Substitutions in a nanobody designed against a bacterial enamine/imine deaminase

The target was a bacterial enamine/imine deaminase, with this sequence: MTTNYLNPKELCPTFGWTHVAVTSGQRTIYISGQVAVDAQGQVVGKGDMRAQAEQAFRNVQIALTAAGATFADVVKTSLFVVGLKPEHVPAIREVRARYVSATTPPTSTLVGVSALVGTEWLIEIEAVAVLPE

The starting nanobody, numbered sequentially rather than by an antibody scheme, was: QVQLQESGGGLVQAGGSLRLSCTASGRTLGIYLMGWFRQAPGKEREFVATVFPSSGYTDYADSVKGRFTISRDNAKNTVYLQMNSLKPEDTAVYYCAAERVSSDGGIYITIYWGQGTQVTVSS

A model of the two together, with the target as the first chain:
């Protein structure tokens, strides 16, 4: 399987994401949005965006492992942040950088939202990964 | 506004070392996500290394891991790229980049680029 990462010159330069990922993998893995809850359903890092981002990314990693994948196989991430503020962006991106490839990072969306389903959830992260088989 | 100036490029033999510098004028670099990128003739600009503000977390392209080290000196308002064990395929124009997320009435993301410095590695 080959994933081609493209950043057309007609689009802005990138720093930490890729504009386009083209894949011909045999298995596509869809990971439900992950929030900062542990295996018992308890919120981790109440009121703490960085701590919640860390737990949510860890939960994505757990889900990937269950599917036989790693973050190297992730081609798309979508991040939904309650009450997105400027100080959240670098904190979330630093956490993300420890999980995703720096060389061929996934395509990405990061948006602010008014609410997530759980009142104490500050961030939700969903991902798509592709495996050769 | 931030203006970035790279220096330290040049001609070096394979296996040699170079240290690139990127000095900013204006505000301090401590709040900026800093990075180095490179572009060989006819190729797309590619990521080389990054250092995050606050924590100082660093990351590298796979092709340079173990050979290149990014660092910052906030007192000198400078970011460095130490390049060791250079290979001919490292030949490129190297660009310094600085990204800031600011809060002037909203969320603003600005990326500043330097003019580039040529690195040529002879076989």

All structures and binding effects here are model predictions, and experiments might tell a different story.

The first variant made L33N and I109Q in the starting nanobody, our initial template. Leu33, in CDR1, lay against the target's Phe15, while Ile109, in CDR3, had no consistent contact with the target. Computed binding went down. The model could not place this variant reliably, so there were no new contacts to explain the decline or assign it to either substitution.

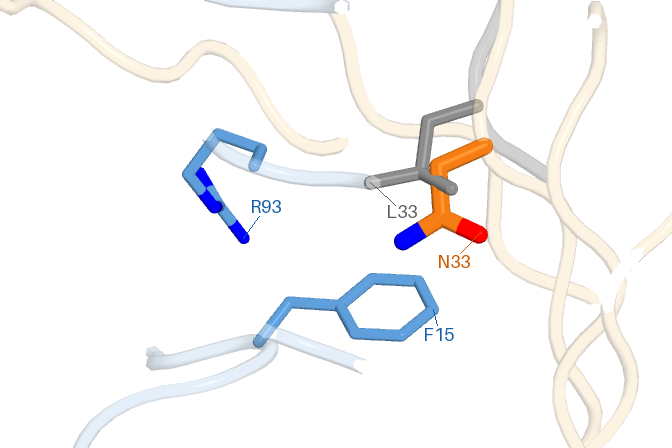
L33N is shown near target Phe15 and Arg93, with the old side chain gray, the new one orange and target residues blue. In every panel, a dashed line is a polar contact in that particular model; the text goes by what most predictions agree on, which may be fewer bonds.

The second variant paired I109Q with T110S, at neighboring CDR3 positions that had no steady hold on the target. It came out behind in the prediction. No dependable binding orientation emerged. Both substitutions removed beta-branched side chains, which might have altered the loop's shape, but direct contacts offered no explanation.

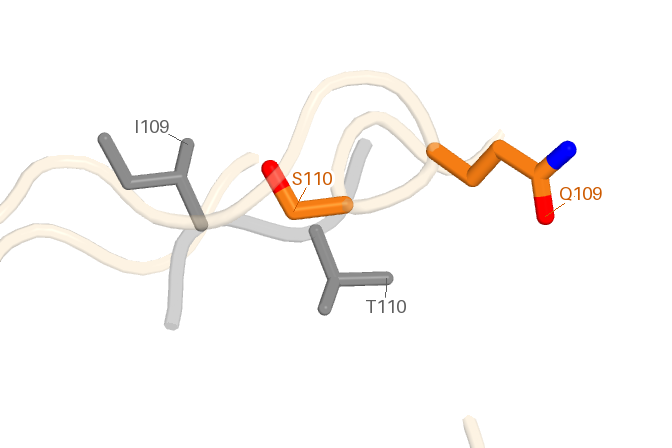
I109Q and T110S are overlaid on the template's pose, with no target residue near enough to draw.

Next came L33N with R100S. The binder's Leu33 touched target Phe15, and Arg100, in CDR3, had no regular partner on the target. Computed binding rose sharply, and this variant became the template. Asn33 still met Phe15, and Ser100 made no steady contact. The visible gain was at the binder's Tyr32, which now lay against target Pro90 and Arg93 and hydrogen-bonded to that arginine, while framework Asp62 lost a backbone hydrogen bond to target Thr103. Perhaps the pair let the loops settle closer to the target's helix, though neither substitution was tested alone.

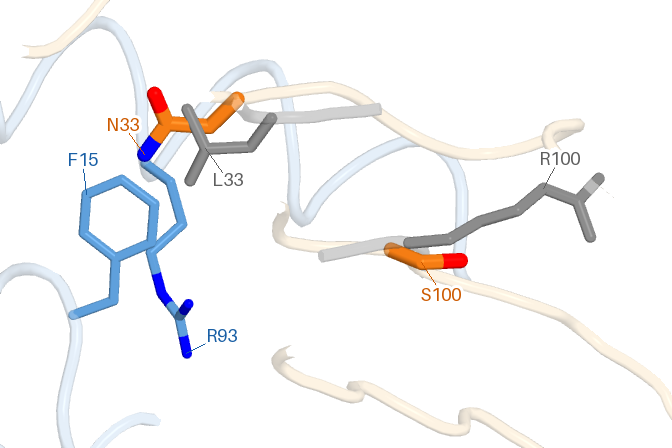
L33N and R100S appear with target Phe15 and Arg93.

On that template, I109Q was combined with I111V in CDR3. Ile109 now rested on target Val89, and Ile111 on target Thr14 and Phe15. By the model, the variant was much less likely to bind. Its position on the target was uncertain. Reducing two nonpolar contacts at once may have been too costly in this particular sequence background.

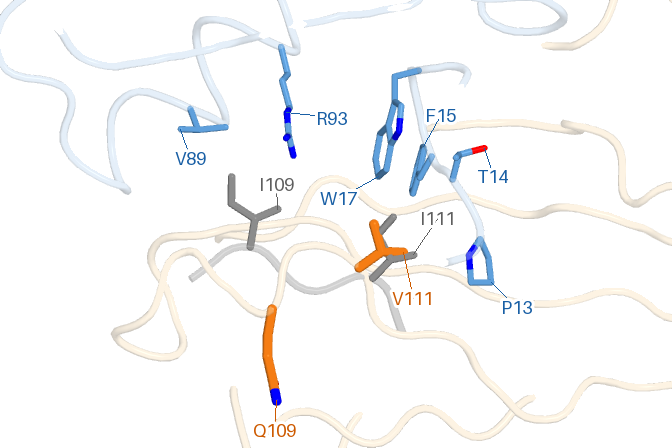
I111V and I109Q are shown among target Pro13, Thr14, Phe15, Trp17, Val89 and Arg93.

F52G and S54N brought us to CDR2. Phe52 spread across the target's Arg93, Glu94 and Ala97, whereas Ser54 only grazed Glu94. This pair was expected to hurt badly, and it yielded no trustworthy complex. Glycine has no side chain to cover a helix surface, so losing the ring is a plausible cause, although Asn54 may have contributed.

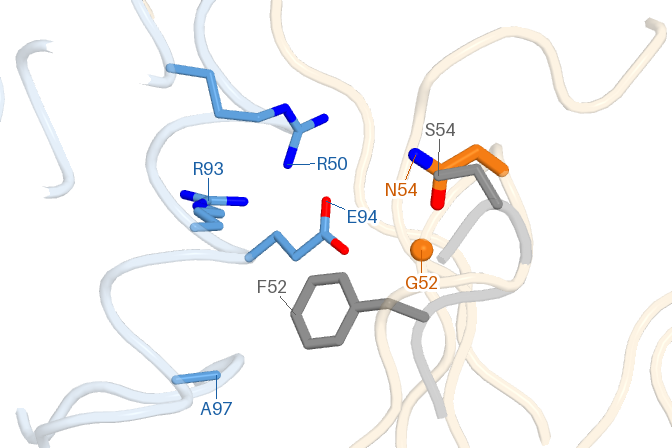
F52G and S54N are drawn beside target Arg50, Arg93, Glu94 and Ala97.

Another variant joined Y57S in CDR2 to I109V in CDR3. Tyr57 leaned on target Ala97 and Arg98 and hydrogen-bonded to that alanine's backbone, and Ile109 touched target Val89. The prediction put it far behind the template. Val109 preserved the Val89 contact, but Ser57 no longer engaged the target, and a new contact between binder Asp59 and target Ala102 did not compensate. The missing aromatic ring seemed the likelier problem.

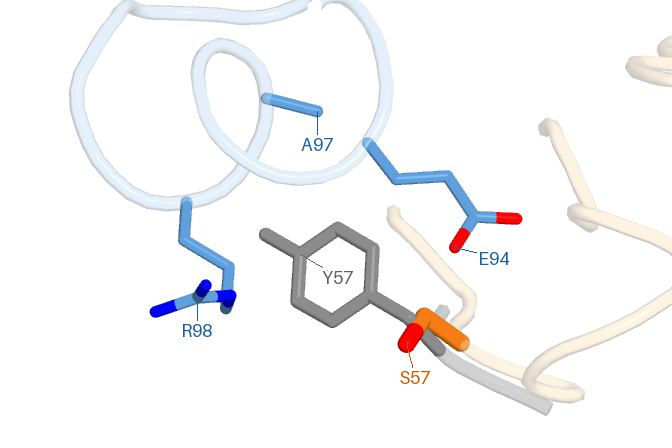
Y57S is shown facing target Glu94, Ala97 and Arg98.

In CDR1, Y32E and N33M were tried together. Tyr32 covered target Val89, Pro90 and Arg93, with its hydrogen bond to the arginine, and Asn33 met target Phe15. Computed binding fell. Met33 stayed against Phe15, but Glu32 reached only Pro90 and formed no salt bridge with Arg93. The binder's Glu99, Ile109 and Ile111 also lost contact with target Phe15, Val89 and Thr14, respectively. A complementary charge was apparently a poor replacement for a broad ring, though methionine may share the blame.

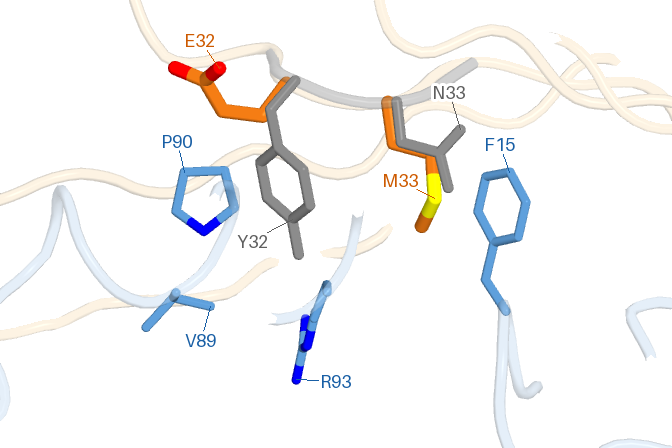
Y32E and N33M appear with target Phe15, Val89, Pro90 and Arg93.

Back in CDR2, F52L was paired with S55R. Phe52 lay over target Arg93, Glu94 and Ala97, and Ser55 hydrogen-bonded to Glu94. The model judged binding much less likely and found no convincing arrangement. Leucine may not reproduce the flat face of phenylalanine, and arginine, despite being opposite in charge to Glu94, may fit poorly where a small serine sat.

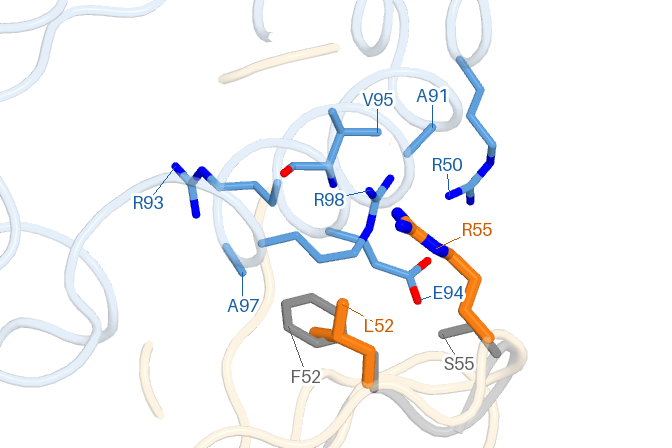
F52L and S55R are overlaid on the template's pose, near target residues including Arg50, Arg93, Glu94 and Ala97.

N33M then returned with S102Y. Asn33 adjoined target Phe15, and Ser102, in CDR3, just brushed target Pro86. Computed binding dropped steeply. Met33 again kept the Phe15 contact, Tyr102 found no stable partner, and binder Asp59 picked up target Ala102. Those small differences did not explain so large a loss. Both variants carrying Met33 had fallen behind, but each also carried another substitution.

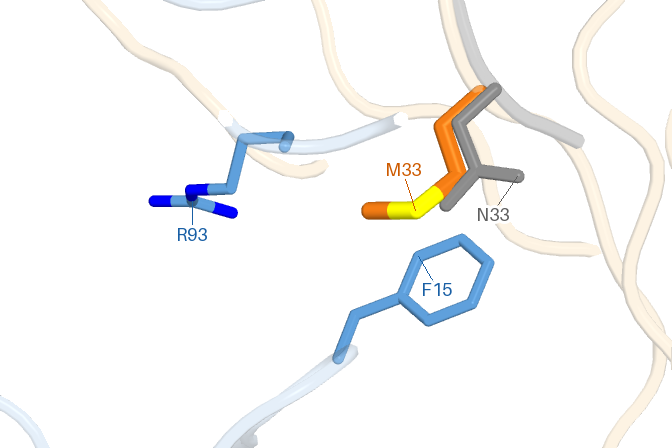
N33M is drawn next to target Phe15 and Arg93.

Y57W and I107W introduced two tryptophans. Tyr57 had its contacts with target Ala97 and Arg98, and Ile107, in CDR3, nestled against target Leu84, Lys85 and Pro86. The variant came out behind in the prediction. Trp57 retained the packing without the backbone hydrogen bond, Trp107 added target Val89, and binder Asp59 gained target Ala102. However, binder Tyr32 lost its hydrogen bond to target Arg93, and binder Val101 left target Pro90. The larger rings may have gained surface at their neighbors' expense.

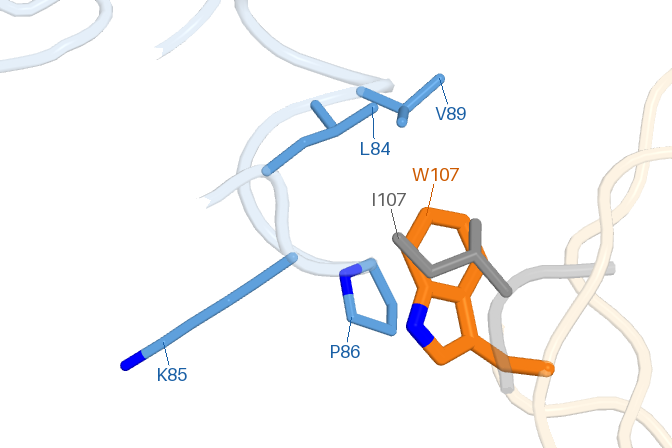
I107W is shown against target Leu84, Lys85, Pro86 and Val89.

Y32T and I109N changed two binder residues that both touched target Val89, with Tyr32 also reaching Pro90 and Arg93. Together they were expected to hurt. Thr32 kept Pro90 and Arg93, hydrogen bond included, but neither new residue held Val89. Binder Glu99 gained packing against Arg93, while the binder's Asn33 and Val101 lost target Phe15 and Pro90, and its Tyr57 lost a hydrogen bond. Uncovering the nonpolar Val89 from both sides may have been the cost.

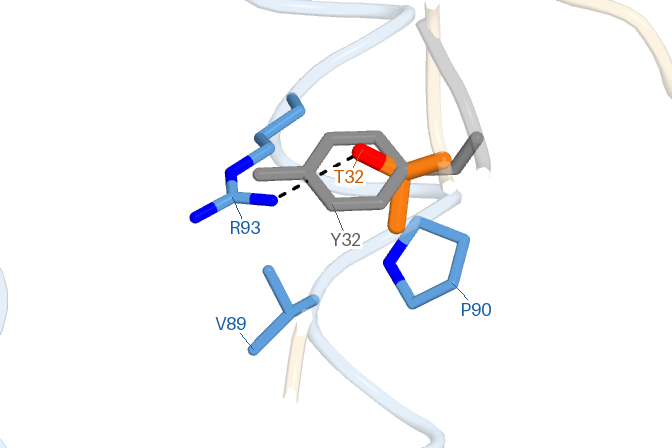
Y32T appears beside target Val89, Pro90 and Arg93.

Then came Y57R with G106A. Tyr57 rested on target Ala97 and Arg98, and Gly106, in CDR3, lightly touched target Pro86. Predicted binding went down a long way, and the complex could not be modelled with confidence. An arginine near target Arg98 could be repelled, and alanine could restrict a bend that glycine allowed, but these possibilities could not be separated.

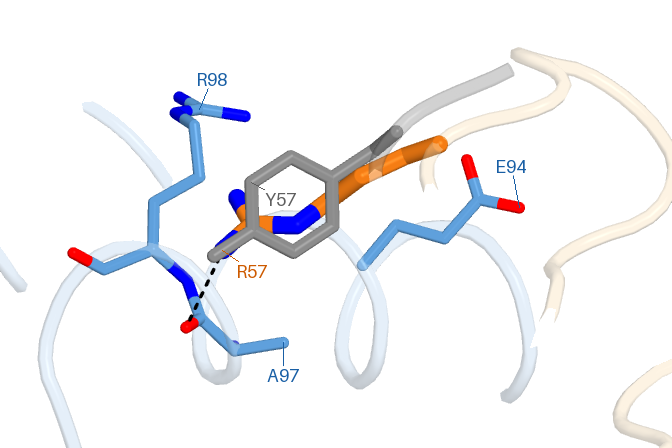
Y57R is drawn with target Glu94, Ala97 and Arg98.

E99Y and I109F placed two aromatic rings in CDR3. Glu99 had touched target Phe15 and formed a salt bridge with target Arg93, and Ile109 had met target Val89. This variant was far less likely to bind, by the model, which settled on no clear orientation. Tyrosine cannot supply the negative charge for that salt bridge, a likely penalty, and either ring might have crowded the interface.

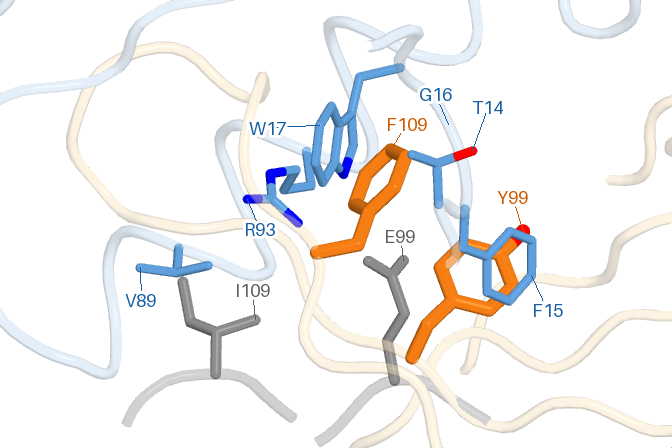
E99Y and I109F are overlaid on the template's pose, near target residues including Phe15, Trp17, Val89 and Arg93.

Y57T was next combined with I111K, replacing the tyrosine on target Ala97 and Arg98 and the isoleucine on target Thr14 and Phe15. The pair fell well behind in the prediction, with no reliable structure to inspect. Threonine probably lacked the reach of tyrosine, and lysine would bring a charge into a largely nonpolar contact. Among the variants at binder position 57, the one retaining an aromatic ring had suffered least.

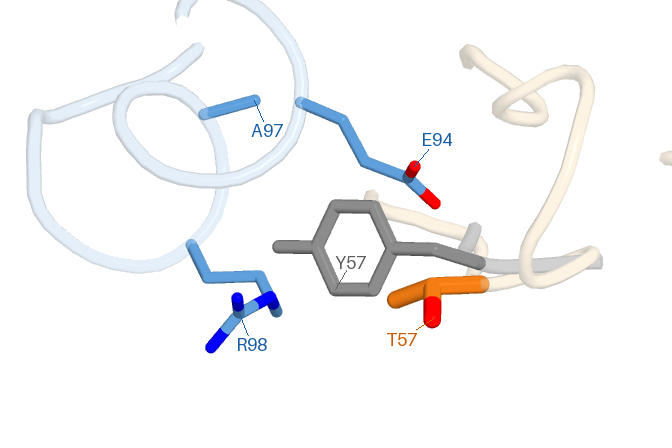
Y57T is overlaid on the template's pose, beside target Glu94, Ala97 and Arg98.

The following variant carried P53L and I109Q. Pro53, in CDR2, had no consistent target contact, and Ile109 sat against target Val89. Computed binding went up, and both substitutions entered the template. Leu53 made no steady contact either, and Gln109 only skimmed Val89. Binder Glu99 gained packing against target Arg93, but the binder's Tyr32 and Tyr57 lost their hydrogen bonds, and its Asn33 lost target Phe15. These contacts did not explain the gain. Since I109Q had appeared in three losing variants, replacing the proline may have helped by relaxing CDR2, but that was never isolated.

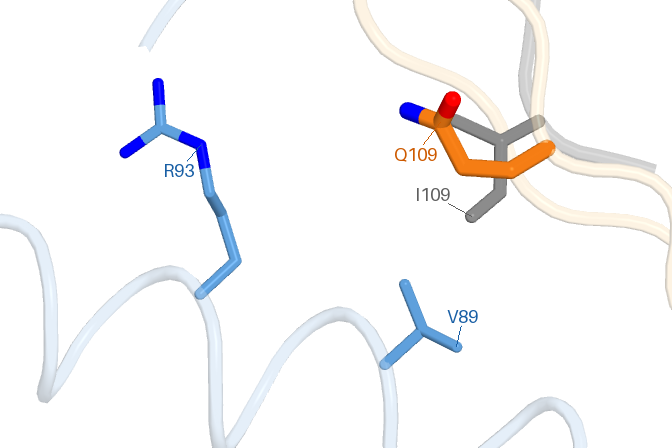
I109Q is shown near target Val89 and Arg93.

From there, Y108Q and I111V were made in CDR3. Tyr108 had no regular target partner, while Ile111 now touched target Thr14, Phe15 and Trp17. The variant came out ahead in the prediction and became the template. Gln108 likewise had no steady contact, and Val111 kept Phe15 and Trp17 while giving up Thr14, so the contacts offered no clear reason. Notice that Gln109 and Val111, earlier expected to hurt badly as a pair, were now both present. Their effect seemed to depend on Leu53, Gln108 or both.

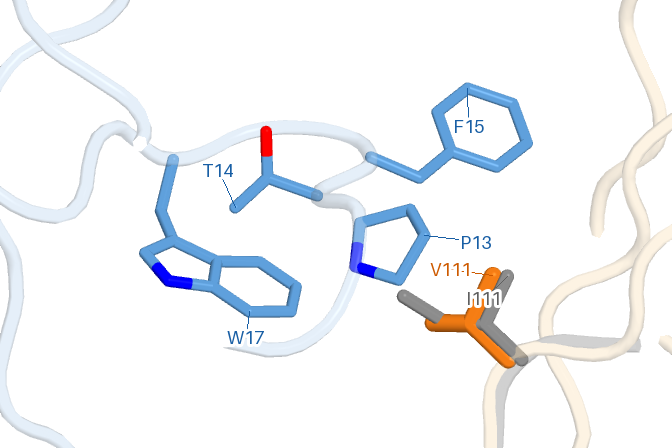
I111V appears with target Pro13, Thr14, Phe15 and Trp17.

S55R was then tried with V101G. Ser55 hydrogen-bonded to target Glu94, and Val101, in CDR3, fitted against target Pro86, Val89 and Pro90. Computed binding fell heavily. Arg55 touched Glu94 but also pressed against the target's Arg50, bringing two positive charges together. Gly101 scarcely reached Pro86, binder Ile107 lost target Leu84 and Lys85, and binder Glu99 lost its packing on target Arg93. Charge repulsion and a loosened nonpolar patch probably both contributed.

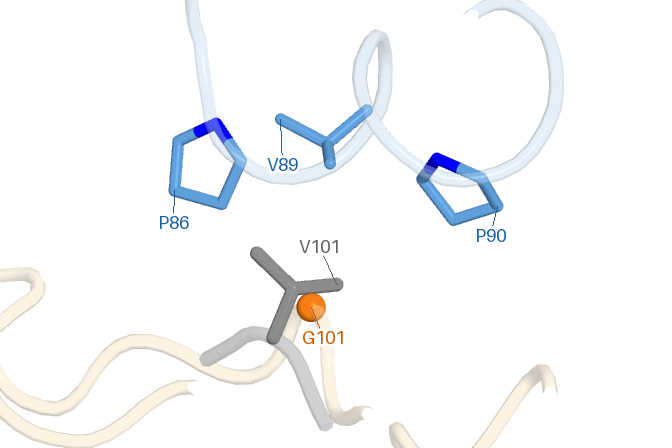
V101G is drawn opposite target Pro86, Val89 and Pro90.

The best design overall therefore carried L33N, P53L, R100S, Y108Q, I109Q and I111V. It came out far ahead of the starting nanobody in the prediction, with a confidently modelled interface. Its sequence was: QVQLQESGGGLVQAGGSLRLSCTASGRTLGIYNMGWFRQAPGKEREFVATVFLSSGYTDYADSVKGRFTISRDNAKNTVYLQMNSLKPEDTAVYYCAAESVSSDGGIQQTVYWGQGTQVTVSS

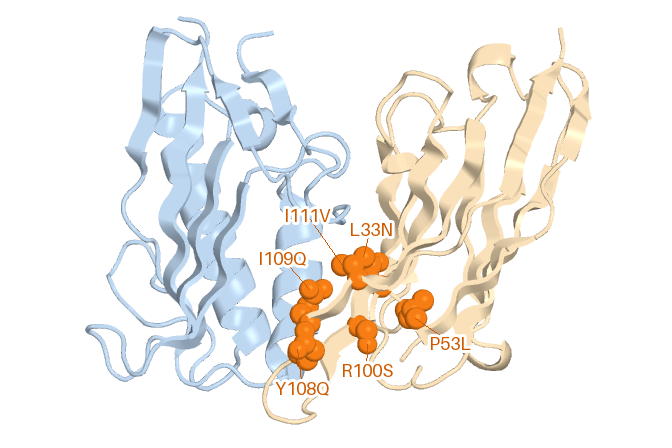
The whole final complex is shown with the target pale blue, the binder pale orange and the side chains that differ from the start as orange spheres.

So what did this target want from a binder? With the caution that substitutions always came in pairs, the predictions favored aromatic rings along the target helix from Val89 to Arg98, supplied by the binder's Tyr32, Phe52 and Tyr57. Their packing seemed to matter more than the tyrosine hydrogen bonds, which the best design lacked. The predictions also favored an acidic residue at binder position 99 for target Arg93, and a small hydrogen-bonding one at 55 for target Glu94.

Compact nonpolar side chains suited binder positions 101 and 107, against the target stretch from Leu84 to Pro90, and position 111, against target Phe15 and Trp17. The binder's Asn33, Phe37, Thr50, Ala97 and Glu99 also surrounded Phe15, while framework Phe47 met target Ala102 and Thr103, and framework Trp113 met target Pro13 and Thr14.

The predictions argued against removing those helix-facing rings, giving up the salt bridge, adding bulk to contacts that already fitted, or placing positive charge near target Arg50 or Arg98. Every predicted gain included a substitution at a binder position with no steady target contact, namely 100, 53 or 108, so such loop positions are worth varying while the main contacts stay in place.